# A minibinder against a MarR family regulator

The target is a MarR family transcriptional regulator from Hyphomicrobiales, or possibly one domain of it. The site is mostly helical, with a short loop at one end. All structures and outcomes here are computed, not measured, so the predicted effects on binding may be mistaken.

Target sequence: MAEIGKKTLRSWRRLARAQSFVADRIEAALKGAGLPALVWLAAFDELEKAGEPGLRPFELQRALELEQPAVSRLLDKMIGAGMAERRECDDDRRGWTVTATDSGRKTQERMATTQVAALTEHYLAHLSDKQARTLDEILGEFLSSSRASGNENSKNDH

Starting binder: SRRRRHRKIKILFDLAIEFAREGNLLKMYASVEVAKKLLTPEQVKELEEVVAGPPKDHEKNLKKLNKKFQKKFAKEDADSDDD

The starting binder meets the site with helices 1 and 2. Helix 1 lies across target T120, L124 and A125, with binder R7 and K10 forming salt bridges to target D129. Helix 2 runs along the target from Q108 to A117 and also reaches D45.

## The nonpolar contacts of helices 1 and 2

Trial 1 is I11K+S31V. Binder I11 rests against target T120, L124 and A125, while S31 only grazes target V116. The variant scores far below the start, and its position on the target cannot be reliably modelled. Putting a charged lysine into a largely nonpolar patch is the likely cost, although S31V may contribute.

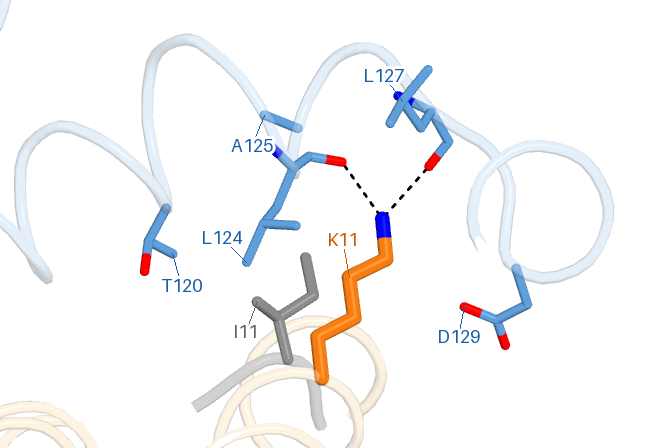
I11K near target T120, L124 and A125, with the old side chain gray, the new one orange and target residues blue. These views use one predicted model apiece and draw its polar contacts as dashes; a bond that most other predictions lack is treated as absent in the text.

Trial 2, L26N+S31E, changes the binder leucine lying along target Q108, E109 and A112, and the same serine beside V116. The predicted effect is strongly negative, again without a dependable placement. Asparagine gives up nonpolar surface and glutamate brings charge near a valine, so either could be responsible.

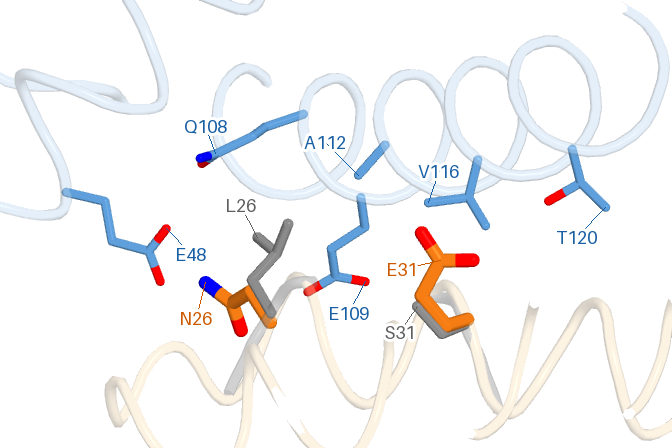
L26N+S31E, laid onto the earlier design's pose, near target Q108, E109, A112 and V116.

Trial 3 makes A30L+V34L. Binder A30 sits against target A112 and T113, and V34 against T113, V116 and A117. This pair is expected to be a much weaker binder, and no clear bound arrangement emerges. Enlarging side chains on successive turns plausibly holds the helix away from the target.

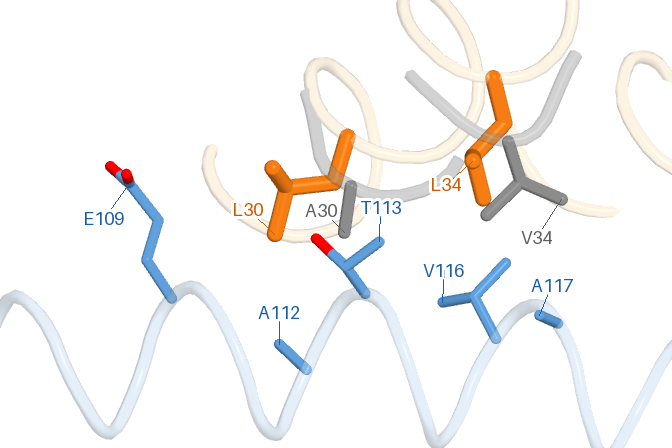
A30L+V34L beside target A112, T113, V116 and A117.

## The start of helix 2 and the facing turns of helix 1

Trial 4 is L26T+Q70M. Binder L26 contacts target Q108, E109 and A112, whereas Q70, in helix 4, makes no lasting contact. The variant outperforms the start in silico and becomes the best design so far. T26 stays against Q108 and gains a hydrogen bond to target E48, and binder D14 is no longer close to the like-charged target D129. A small hydroxyl side chain seems suited to this polar edge, though Q70M, still clear of the target, is not tested separately.

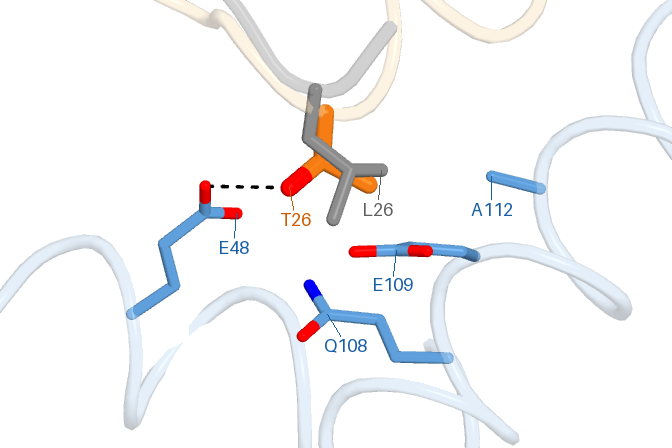
L26T among target E48, Q108, E109 and A112.

In trial 5, K8M+K37E, the binder's K8 starts against target T120 and A125, and K37 has no consistent partner. The change is computed to be unfavorable. M8 lies against target E121 instead, and E37 remains unengaged. Losing a positive charge near that glutamate may be the problem.

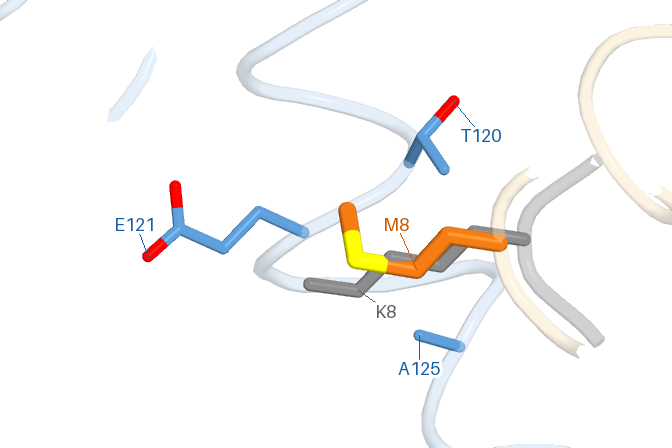
K8M near target T120, E121 and A125.

Trial 6 brings R4L+K27Y. Binder R4 has no regular contact, while K27 forms a salt bridge with target D45 and a hydrogen bond with Q115. The result is expected to be a stronger binder and takes over as the best design so far, carrying L26T+Q70M with it. Y27 hydrogen-bonds to D45 and lays its ring against D45, A112 and V116. Binder K8 gains a salt bridge to target E121, though D14 is again near D129. Tyrosine probably helps by combining a polar tip with a broad nonpolar face, but L4, while off the interface, could share the credit.

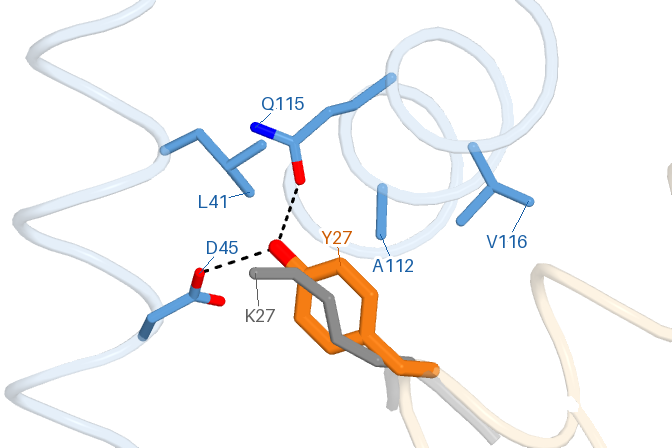
K27Y with target L41, D45, A112, Q115 and V116.

Trial 7 is K8N+L12R. Both original binder residues touch target T120, and K8 also pairs with E121. It scores far below the best design so far. N8 merely brushes target A125, and although R12 hydrogen-bonds to T120, binder R7 loses its salt bridge to D129 and I11 leaves A125. The new bond apparently cannot offset a looser helix 1.

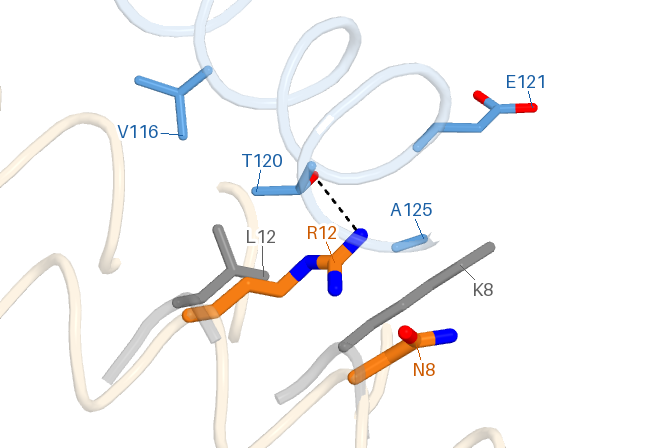
K8N+L12R around target V116, T120, E121 and A125.

Trial 8, L12M+Y27A, replaces the binder leucine on target T120 and the tyrosine spanning D45, A112 and V116. The predicted effect is large and negative. M12 reaches V116 as well as T120, but A27 retains just a glancing contact with A112, and binder V34 comes away from T113 and V116. Removing the ring probably leaves helix 2 poorly seated.

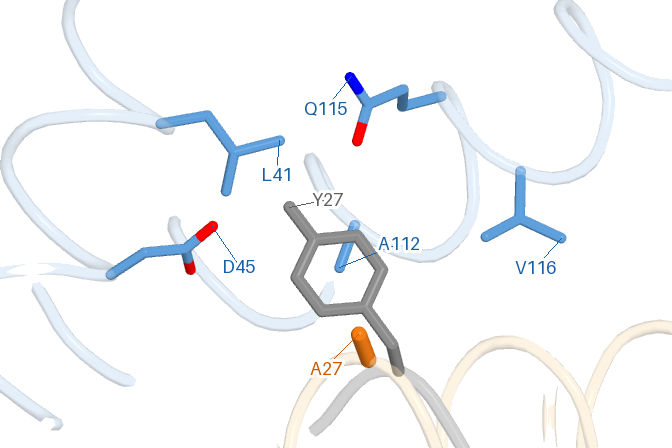
Y27A facing target D45, A112, Q115 and V116.

Trial 9 makes T26V+Y27R. Binder T26 now hydrogen-bonds to target E48 and R105 and leans on Q108, and Y27 bonds to D45 while covering A112 and V116. The variant underperforms in silico. V26 keeps Q108 but has no hydroxyl for the hydrogen bonds. R27 behaves much like the original lysine, engaging D45, A112 and Q115 but missing V116. A salt bridge seems not to make up for these combined losses.

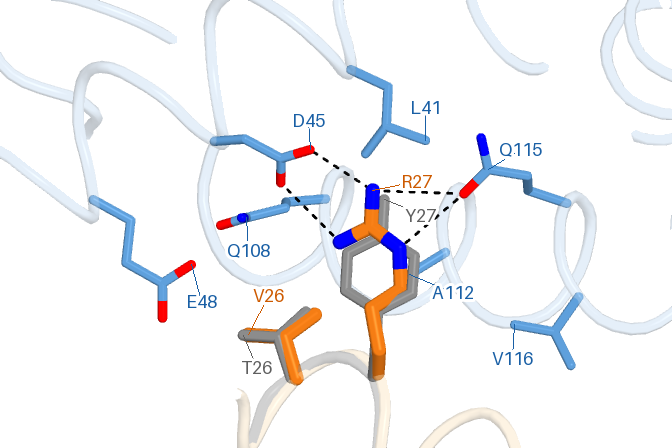
T26V+Y27R near target D45, E48, Q108, Q115 and V116.

## The middle of helix 2

Trial 10 is A30F+S31T, at the binder alanine against target A112 and T113 and the serine skimming V116. It is computed to be highly unfavorable. F30 spreads over Q108, E109 and A112, and T31 hardly engages V116. Binder T26 loses Q108, Y27 loses V116, and K8 loses its salt bridge. That pattern suggests the phenyl ring shifts the binder to make room.

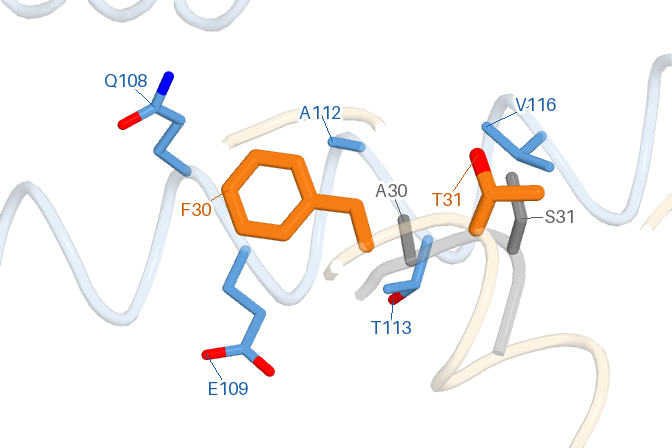
A30F+S31T beside target Q108, E109, A112, T113 and V116.

Trial 11, T26L+A30W, changes the binder threonine bonded to target E48 and R105, along with the alanine on A112 and T113. A much weaker binder is expected. L26 touches E48 without hydrogen bonding, W30 covers Q108, E109, A112 and T113, and binder K8 again loses its salt bridge. Leucine, phenylalanine and tryptophan at position 30 all accompany large predicted losses, which points to limited space, though each comes with another replacement.

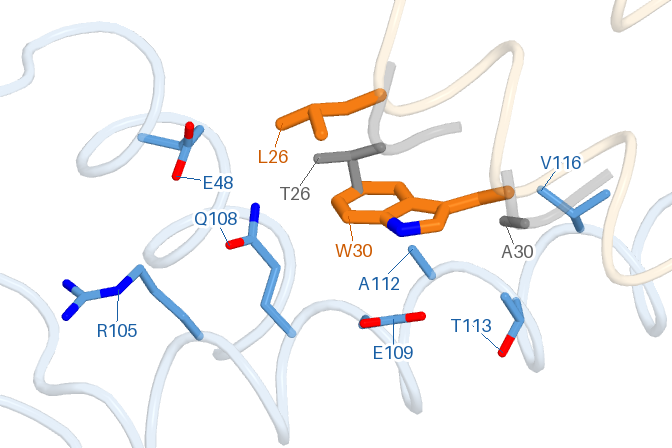
T26L+A30W among target E48, R105, Q108, A112 and T113.

## The contact with target L124

Trial 12 is L15H+T26F. Binder L15 rests on target L124, and T26 bonds to E48 and R105. The variant falls far short of the best design so far in silico. H15 still meets L124, while F26 lies across E48, Q108, E109 and A112 with no hydrogen bonds, and binder A30 loses T113. Histidine is probably a poorer partner for leucine, and a bulky nonpolar ring may fit badly at the charged edge.

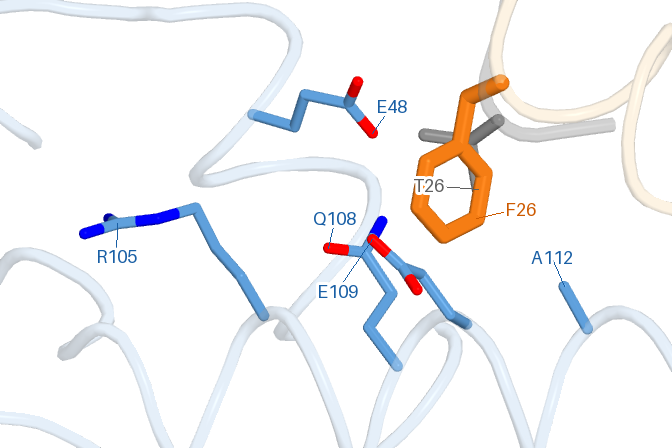
T26F against target E48, R105, Q108, E109 and A112.

Trial 13, L15Y+Y27F, alters the same leucine on target L124 and the binder tyrosine bonded to D45. Its predicted effect is strongly negative. Y15 reaches V116 and L124, but binder I11 loses A125. F27 keeps A112 and V116 and adds L41, yet no longer engages D45. The hydroxyl at position 27 may therefore matter, although crowding at position 15 could also explain the drop.

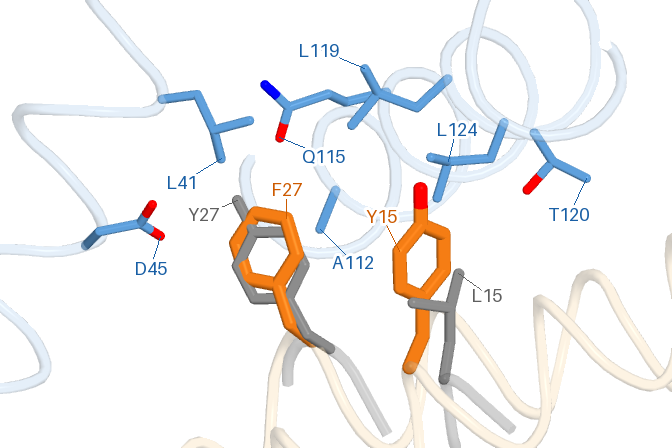
L15Y+Y27F near target L41, D45, A112 and L124.

Trial 14 combines L15F+E33D. Binder L15 contacts target L124, and E33 is at the margin of T113. This one scores below the best design so far. F15 extends to V116 while keeping L124, and D33 stays marginal. The contacts do not explain the loss; the ring may fit less well, or aspartate, a poorer helix former, may unsettle helix 2.

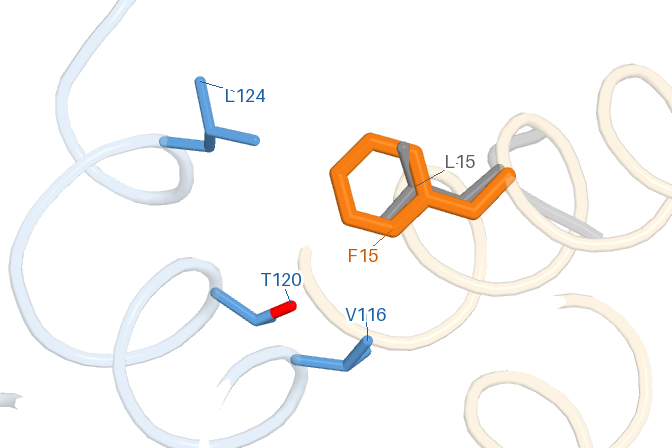
L15F beside target V116, T120 and L124.

## The periphery and the surface around target T113 and T120

Trial 15 is K37E+E49A, at binder positions in helices 2 and 3 that make no persistent target contact. The predicted effect is about neutral, and the pair is not kept. Neither new residue engages the target. This tolerance suggests that K8M caused the loss in trial 5, though the background there was different.

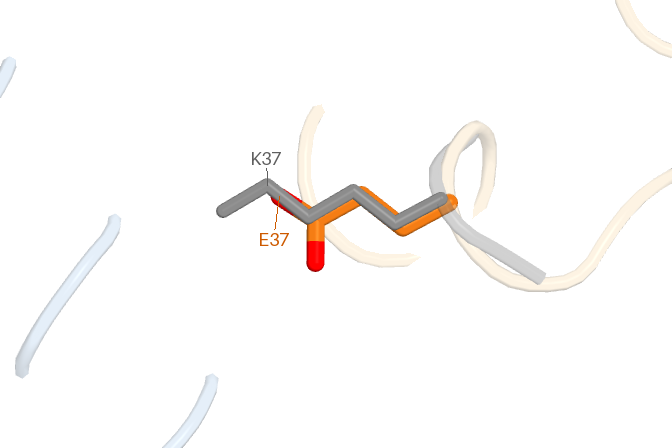
K37E, with no target residue close enough to be drawn.

Trial 16, L12M+E33D, revisits the binder leucine on target T120 and the glutamate just reaching T113. It is computed to be unfavorable. M12 again adds V116, and D33 barely meets T113, so the contacts offer no clear cause. E33D, shared with trial 14, is a possible culprit. The milder loss than in trial 8 suggests that Y27A did much of the damage there.

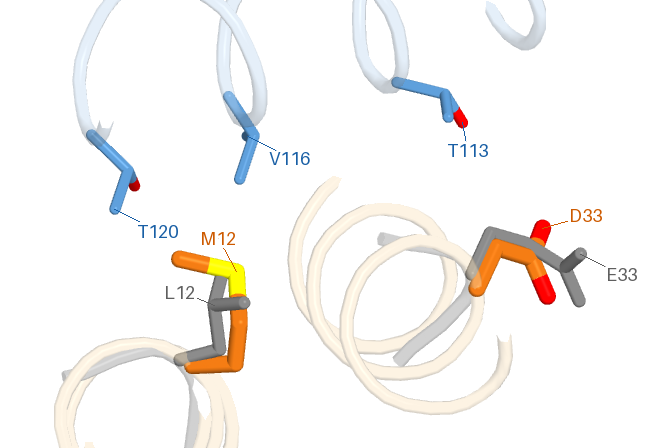
L12M+E33D near target T113, V116 and T120.

Trial 17 makes L12H+V34H. Binder L12 lies on target T120, and V34 on T113, V116 and A117. The variant underperforms by a wide margin in silico. Both histidines keep those neighbors, and H34 adds a hydrogen bond to the T113 backbone. However, binder R7 loses its bonds to the L127 backbone and D129, and K8 leaves T120. The larger polar rings plausibly displace helix 1.

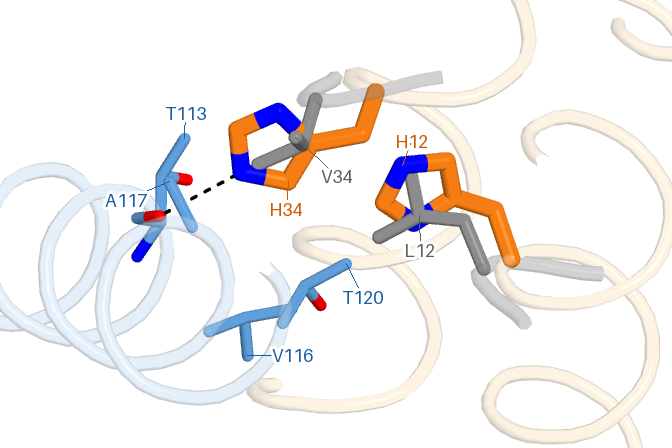
L12H+V34H with target T113, V116, A117 and T120.

## What the target wants from a binder

The best design overall comes from trial 6 and carries R4L+L26T+K27Y+Q70M. It scores far above the start, and its interface is predicted with confidence.

Final binder: SRRLRHRKIKILFDLAIEFAREGNLTYMYASVEVAKKLLTPEQVKELEEVVAGPPKDHEKNLKKLNKKFMKKFAKEDADSDDD

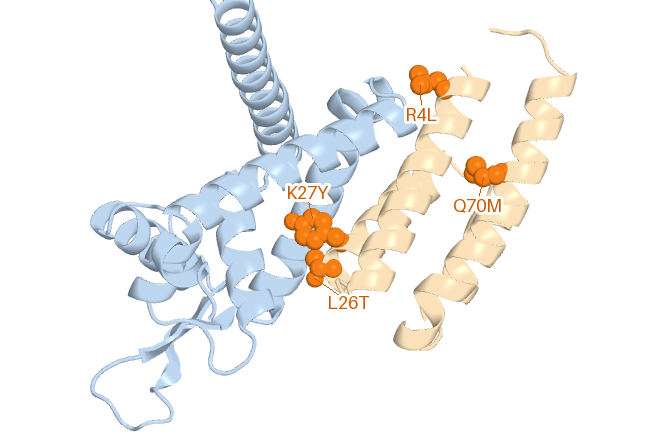
The whole final complex, target pale blue and binder pale orange, with side chains that differ from the start as orange spheres.

On binder helix 2, the predictions favor threonine at 26, whose hydroxyl serves target E48 and R105, and tyrosine at 27, which reaches D45 while covering A112 and V116. They favor a small alanine at 30 and a compact valine at 34 against target A112 to A117.

On helix 1, they favor aliphatic I11, L12 and L15 over target T120, L124 and A125. Positive charges flank this patch: binder K8 pairs with target E121, and R7 and K10, neither of which is varied, pair with D129.

The predictions argue against bulk at binder positions 30 and 34, rings at 15, charged or polar residues at 11 and 12, and removing the hydroxyls at 26 and 27. Every trial changes a pair of residues, so these preferences are inferences. An added contact often comes with a predicted loss, so check whether the rest of the interface stays in place.